# Nanobody variants against heat shock protein 15

The starting design was a 117-residue nanobody (VHH) modelled against heat shock protein 15 from Saprospirales. It met a surface of helices, strands and loops with all three complementarity-determining regions (CDRs) and part of its framework.

Target sequence: MDKVRVDKWLWSVRIFKSRTLASNACKKGHVRVDGQILKPSSFVKRGDLLEVRKNNFNMRFKVVDLIEKRVSAKLAEPCYEDHTPEEELNKFKAWFMNGRAAEFREKGAGRPTKRDRRQIDGFKEGDSMLEQLDWEEEE

Starting nanobody: QWQLVESGGGLVQAGGSLRLSCTASGFTIRNALLGWYRQTAGNEREWVAFINVGGSADYADSVKGRFTISRDNAKNTVYLQMNSLKPEDTAVYYCAAGNVAYMRSSWGQGTPVTVSS

Structure prediction before any mutation:
């Protein structure tokens, strides 16, 4: 197998939760190779450097292996290399820190503040579709 | 399903060394960002060290030159080598992993480190 549709590959390696999300990202111009926007039907091959915009992060992935069926995270991870620039990784680091603080409160680290309770209560009403759909299922 | 288990904490005299380990299960660390954090009683958790997918490391000013983070992808393990320990390094140390592609993170339960004078 020498090539796979980019929307199928992105879904198969779990970079997107569904093929529809991967296809929509392509249609929005959020998936590129060498600065060129890929259509959902565009093909990727081993060695391609994909630029993927997801959740306000500008990620970069090298295609290492081609698969066309969705696999577990453990099997998906060897199929790509994360080449995301350090600047973007620093933004993820900050997001990582903030999410961890909220998880500590949930796991009994402390009493939530008044602001934290408003944010929790508002989560059901104002949440973005991406936040609700972004979490991967456990293998 | 993503799990991180820390080990290697304990009691050590000032000036001594400890090596913390954190082993992942349910995922591989190959494409993960990895970090160590610490928390003292009554304070917010503070960042200590971070290592990216490519092995580039960064450190809080308070530990630079004394602590070294490293990763062993084959053993699915991240390490924190802590040298020249001071009483102010006393804390519960947590390892953390995040995968940018999946927008997912996981934290360990912590390993206590006590540095006595």
């Amino acid at each position: 197998m020498d090539k796979v549709r980019v929307d199928k590959w992105l879904w198969s390696v779990r970079i997107f939760k569904s093929r529809t999300l991967a296809s929509n990202a392509c249609k929005k111009g959020h998936v590129r190779v060498d600065g060129q926007i890929l259509k959902p039907s565009s093909f990727v091959k081993r060695g391609d450097l994909l630029e993927v915009r997801k959740n306000n992060f500008n990620m970069r992935f090298k295609v290492v292996d081609l698969i066309e069926k969705r696999v577990s995270a453990k099997l998906a991870e060897p199929c790509y290399e994360d080449h995301t620039p350090e600047e973007e990784l620093n933004k993820f680091k900050a997001w990582f820190m903030n999410g961890r603080a909220a998880e500590f409160r949930e796991k009994g680290a402390g009493r939530p503040t008044k602001r934290d309770r408003r944010q929790i209560d508002g989560f059901k009403e104002g949440d973005s579709m991406l936040e609700q759909l972004d979490w991967e299922e456990e293998e | 399903q993503w799990q991180l288990v820390e080990s290697g904490g304990g009691l050590v005299q000032a000036g001594g060394s400890l090596r913390l380990s954190c082993t992942a299960s349910g995922f591989t660390i190959r494409n993960a960002l990895l970090g160590w954090y610490r928390q003292t009683a009554g304070n917010e958790r503070e960042w200590v060290a971070f290592i990216n997918v490519g092995g580039s490391a960064d450190y809080a000013d308070s530990v630079k030159g004394r602590f070294t983070i490293s990763r062993d992808n084959a053993k699915n393990t991240v390490y924190l080598q802590m040298n020249s320990l001071k009483p102010e390094d006393t804390a519960v140390y947590y390892c953390a992993a995040g995968n940018v592609a999946y927008m997912r993170s996981s934290w360990g339960q912590g390993t206590p480190v006590t540095v006595s004078s």

Numbering is sequential along each chain and follows no antibody scheme. Residues belong to the nanobody unless attributed to the target.

In CDR1, T28, R30 and N31 formed hydrogen bonds along target E77, Y80 and D82, mostly to backbone atoms. L33, F50 of CDR2 and framework residues Y37 and W47 covered a largely hydrophobic helical face comprising target L89, F92, K93, F96 and M97. CDR3 residues V100 to M103 lay across target F57, M59, F61, Y80 and their neighbors, while R104 paired with E138 in the target's acidic tail.

All structures, and every judgment of stronger, weaker or unchanged binding, were computed rather than measured. Each variant was built on and compared with the current lead, initially the starting design.

## 1. V100->F and M103->F

Our model suggested that V100->F with M103->F did not appreciably affect recognition of the target. In CDR3, F100 still touched target F92 but no longer M59. Residue 103 left the target's hydrophobic F57, M59, F92 and W95 for K54, N55 and L133. The pose shifted, and N52 lost its hydrogen bond to target E86. The rigid rings apparently traded one set of contacts for another, and neither was kept.

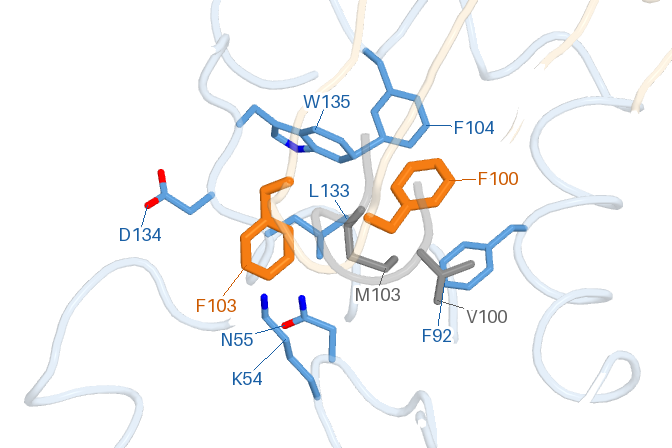
V100->F and M103->F, with old side chains in gray, new ones in orange and target residues, including K54, N55, F92 and L133, in blue. The close-ups each come from a single predicted structure, whose polar contacts are dashed; only those that persist from model to model count as bonds in the text.

## 2. T28->S and Y102->Q

Following T28->S and Y102->Q, the target was predicted to be bound about as well as by the current lead. S28 retained only the backbone hydrogen bond to target E77. Q102 still touched target R14 and A73 and hydrogen-bonded to Y80, but lacked the ring's packing against E77 and Y80. R30 and R104 also lost contacts, perhaps offset by a new hydrogen bond from N99 to target Y80. The lead was unchanged.

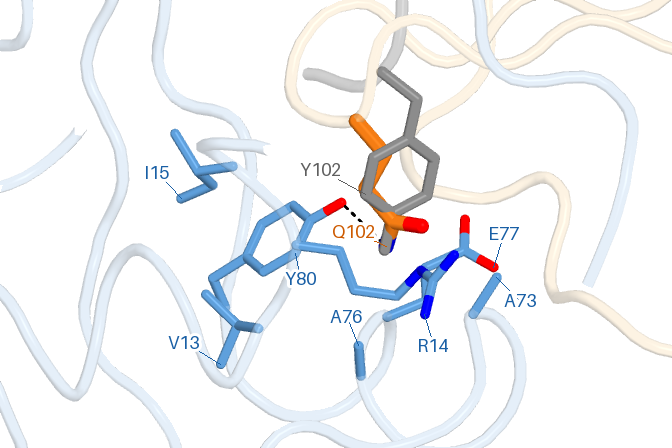
Y102->Q beside target R14, A73, E77 and Y80.

## 3. N99->K

Once N99->K was made, the binder was expected to grip the target about as tightly as the current lead did. In CDR3, asparagine had only grazed target E77 and Y80, whereas lysine formed a salt bridge with E77. T28 and Y102 each lost a contact with that glutamate, suggesting that the charge pair displaced existing interactions. The mutation was set aside.

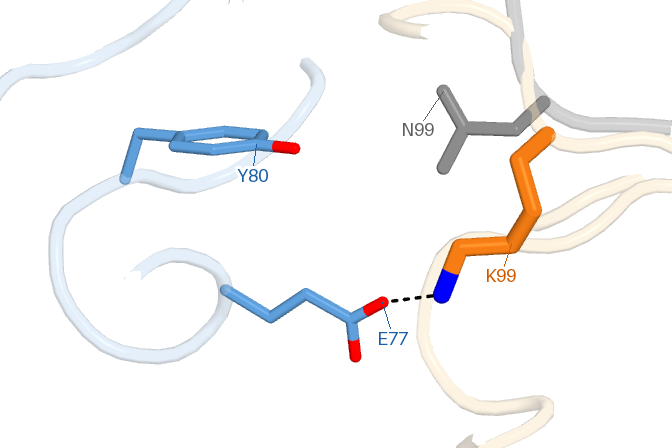
N99->K with target E77 and Y80.

## 4. V53->R and V100->M

V53->R with V100->M likely made the binder neither tighter nor looser than the current lead, according to the model. In CDR2, R53 turned a marginal contact with target D82 into packing and a hydrogen bond to its backbone. The longer M100 added target F57, T84 and E88 to valine's contacts with M59 and F92. Lost contacts from N52 to target E86 and R104 to target E138 may have cancelled these gains. Neither mutation was adopted.

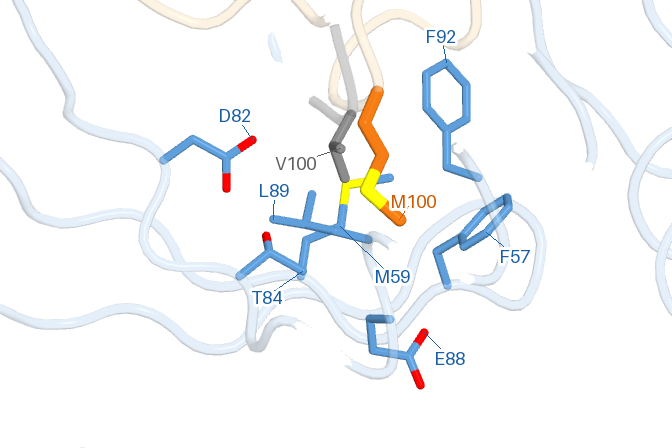
V100->M among target F57, M59, T84, E88 and F92.

## 5. L33->K and S106->W

With L33->K and S106->W in place, predicted engagement of the target was worse than for the current lead. L33 had rested against target L89 and F92, while S106 in CDR3 had no stable partner. The variant could not be placed reliably, so its contacts were unknown. Burying a charge against hydrophobic residues was a plausible cause, although the tryptophan could also have contributed. Both were discarded.

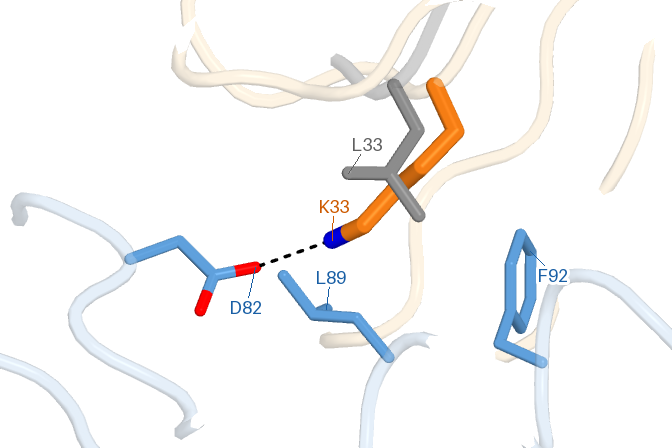
L33->K with target D82, L89 and F92.

## 6. G54->Y

Our model suggested that G54->Y enhanced recognition of the target. Glycine at this CDR2 position had made no lasting contact. Tyrosine lay against target H83, T84, E86 and L89 and hydrogen-bonded to the backbone of the first two. This added patch apparently outweighed the loss of the salt bridge from R104 to target E138. The variant became the current lead.

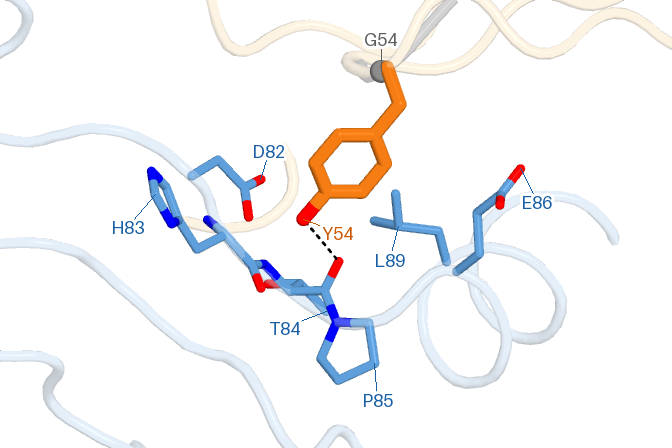
G54->Y near target H83, T84, E86 and L89, with the old binder superimposed on the new pose.

## 7. N99->L and S105->G

Following N99->L and S105->G, the target was predicted to be bound better than by the current lead. L99, like asparagine, only brushed target E77 and Y80. S105 had skimmed target A101, whereas G105 made a hydrogen bond between its own backbone and that of target F104, possibly because glycine allowed a closer approach. Y102 gained a hydrogen bond to the backbone of target V13 and lost contact with A73. Both CDR3 mutations entered the lead, their separate contributions unresolved.

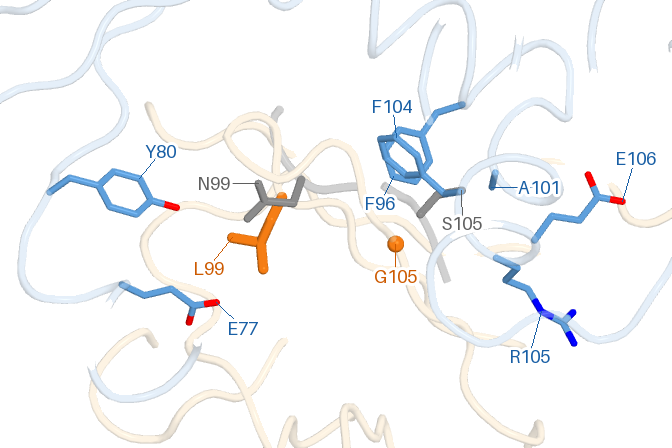
N99->L and S105->G with target E77, Y80, A101 and F104.

## 8. F27->R and Y102->F

Once F27->R and Y102->F were made, the binder was expected to grip the target more loosely than the current lead did. In CDR1, F27 had scarcely reached target E77, but R27 touched target K74 and formed salt bridges with E77 and E138. Lacking the hydroxyl, F102 lost the hydrogen bond to target V13 along with packing against E77 and Y80, retaining only R14. T28 and A101 also lost contacts. The salt bridges seemingly failed to compensate, and the pair was dropped.

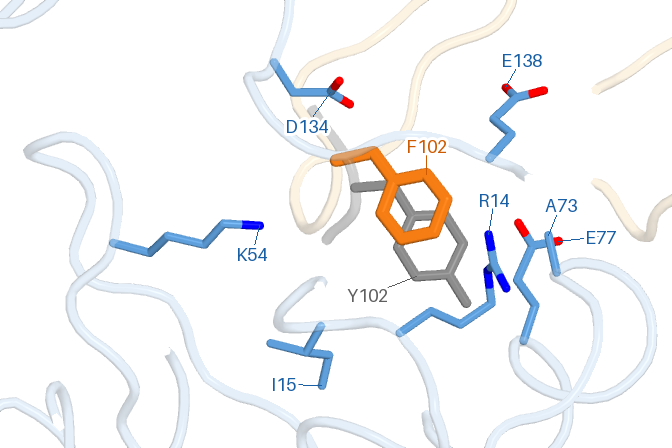
Y102->F near target R14, I15, A73 and E77.

## 9. Y102->L

In the prediction, Y102->L likely left the binder neither tighter nor looser than the current lead. Leucine kept only the contact with target R14, as phenylalanine had. Tyrosine's interactions with target V13, E77 and Y80 therefore appeared dispensable, and their loss alone probably did not explain variant 8. The lead retained tyrosine.

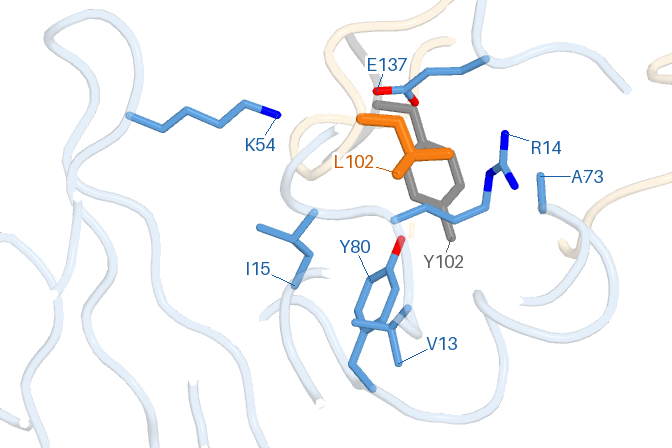
Y102->L beside target V13, R14 and Y80.

## 10. Y54->R and Y102->T

With Y54->R and Y102->T in place, the target was engaged less well in the model than by the current lead. R54 reproduced tyrosine's contacts with target H83, T84 and L89, while T102 retained only target R14. The pose shifted, and V53 replaced L33 against target L89. The contacts did not clearly assign the decline to either mutation, and neither was kept.

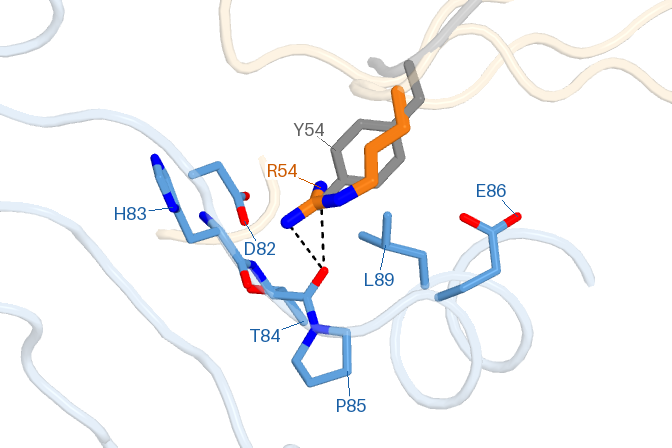
Y54->R with target H83, T84 and L89.

## 11. Y54->G and Y102->T

Our model suggested that Y54->G with Y102->T hindered recognition of the target. Glycine gave up the contacts with target H83, T84 and L89, T102 again touched only target R14, and N52 lost its hydrogen bond to target E86. This agreed with the benefit of Y54 in variant 6, although threonine may have added its own cost. The lead stood.

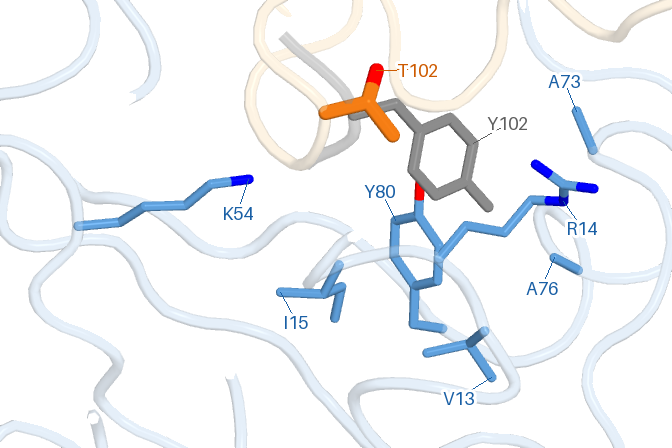
Y102->T near target V13, R14 and Y80.

## 12. S56->L and G98->Q

Following S56->L and G98->Q, the target was predicted to be bound worse than by the current lead. In CDR2, leucine replaced serine's hydrogen bond to target E86 with simple packing, and N52 lost its bond to the same carboxylate. In CDR3, Q98 lay against target W95 and F96, where glycine had made only glancing contact with F96 and F104. Depriving an acidic group of two polar partners may have cost more than this packing returned. Both mutations were rejected.

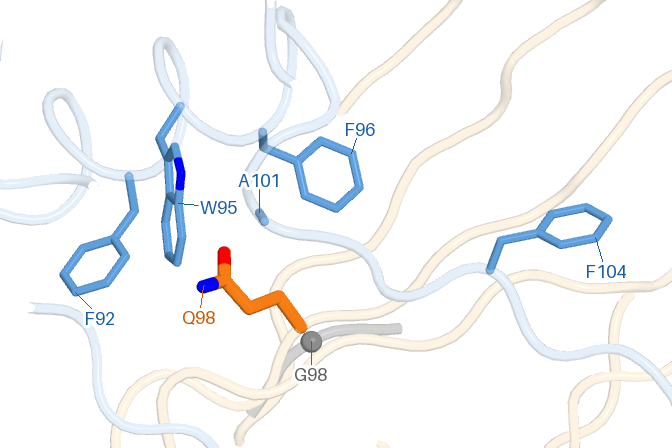
G98->Q beside target W95, F96 and F104.

## 13. V100->M and Y102->W

Once V100->M and Y102->W were made, the binder was expected to grip the target more tightly than the current lead did. M100 reached beyond target M59 and F92 to F57, T84 and L89. W102 preserved tyrosine's contacts, including the hydrogen bond to the backbone of target V13, and its larger ring added target I15, A73 and A76. The pose shifted, moving L33 from target L89 to K93 and bringing F50 against target M97.

Broader hydrophobic coverage plausibly explained the gain. Methionine had brought no net benefit in variant 4, but that setting differed, so neither mutation could be credited alone. This variant became the current lead.

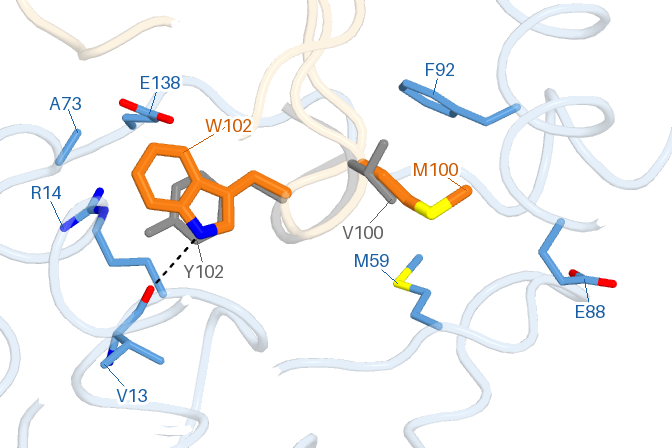
V100->M and Y102->W with target V13, R14, M59, A73 and F92.

## 14. R104->H

R104->H likely made the modelled binder neither tighter nor looser than the current lead. Arginine had lain against target E136 and E138. Histidine instead touched target L130 and W135 and hydrogen-bonded to the backbone of L133. The target's tail seemed to accommodate either side chain, and the lead kept arginine.

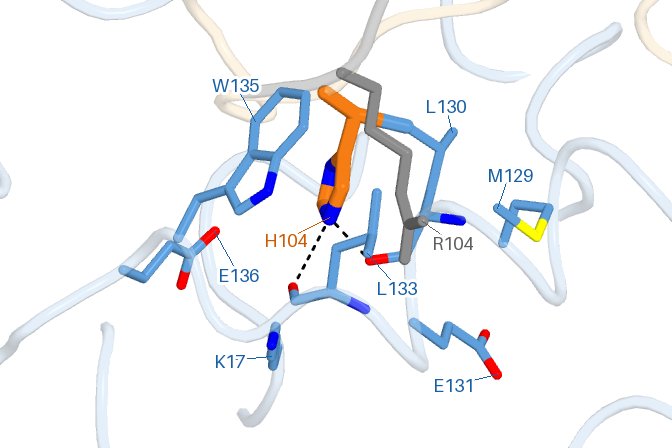
R104->H near target L130, L133, W135 and E136.

## 15. A97->F and M100->F

With A97->F and M100->F in place, computed engagement of the target was poorer than for the current lead. F97, like alanine, hardly met target F96, and F100 had the same partners as methionine. Outside CDR3, however, L33 lost target K93 and F96, and N52 lost target L89. The added bulk may have eased these neighbors away from the helix. Neither mutation was carried forward.

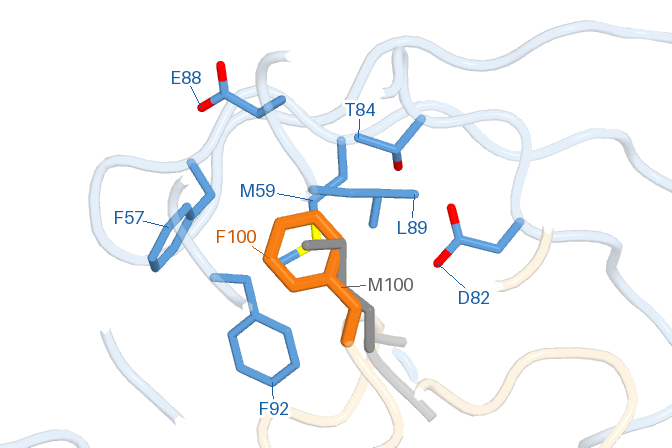
M100->F among target F57, M59, T84, L89 and F92.

## 16. G105->R

Our model suggested that G105->R hindered recognition of the target. G105 had no persistent contact in this lead, whereas arginine lay along target W95 and F96 and hydrogen-bonded to the latter's backbone. Meanwhile, L33 lost target K93 and F96, and F50 lost target M97. The long side chain appeared to gain its contacts at the expense of existing packing, so glycine stayed.

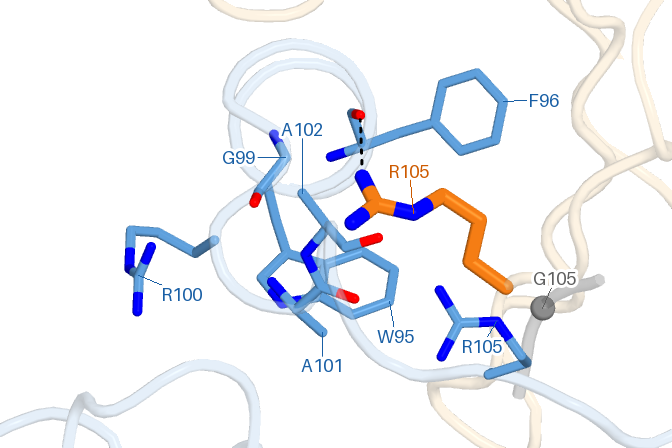
G105->R beside target W95, F96 and A101.

## 17. F50->D and A101->W

Following F50->D and A101->W, the target was predicted to be bound far worse than by the current lead. D50 formed a salt bridge with target K93 but abandoned phenylalanine's contacts with F96 and M97. W101 added target M59, and its backbone hydrogen bond moved from target K54 to N55. The pose shifted, and N31 lost hydrogen bonds to target E77 and Y80. A charge on the hydrophobic face, crowding at position 101 or both may have been responsible. The pair was discarded.

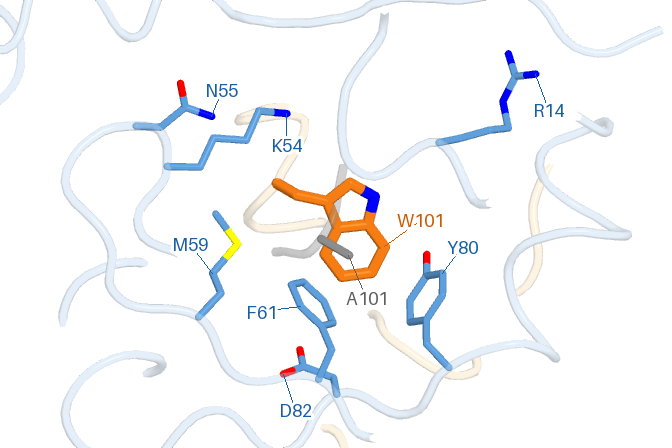
A101->W with target K54, N55, M59, F61 and Y80.

## The best design and what the predictions favored

Variant 13 was the best design, with a confidently modelled interface and far better predicted binding than the starting nanobody. It carried G54->Y, N99->L, V100->M, Y102->W and S105->G.

Final nanobody: QWQLVESGGGLVQAGGSLRLSCTASGFTIRNALLGWYRQTAGNEREWVAFINVYGSADYADSVKGRFTISRDNAKNTVYLQMNSLKPEDTAVYYCAAGLMAWMRGSWGQGTPVTVSS

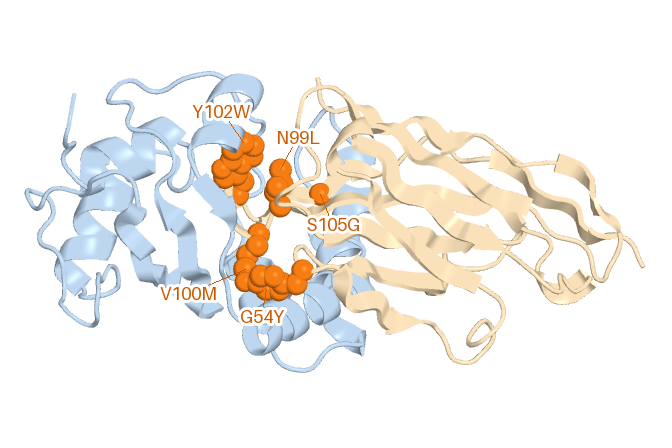
The final complex, with the target in pale blue, the nanobody in pale orange and side chains that differ from the start as orange spheres.

The predictions favored broad hydrophobic coverage bordered by hydrogen bonds. Nonpolar L33, W47 and F50 covered the target helix from F92 to M97, while flexible M100 and M103 met target F57, M59 and F92. Around them, N31 bonded to the target backbone at E77, Y80 and D82, N52 and S56 supplied polar partners for target E86, and D58 paired with target K93.

The clearest single preference was tyrosine over glycine at position 54, against target H83, T84 and L89. Two pairs were also favored: leucine at 99 with glycine at 105, and methionine at 100 with tryptophan at 102. Position 102 tolerated leucine as well, and position 104 accepted histidine.

The predictions disfavored arginine at 105. On the less direct evidence of paired mutations, they also argued against charges at 33 or 50, a nonpolar residue at 56, threonine at 102 and large rings replacing the alanines at 97 or 101. No variant that added a salt bridge improved predicted binding. Overall, the model favored side chains that extended the interface while preserving both the packing against the helix and the surrounding hydrogen bonds.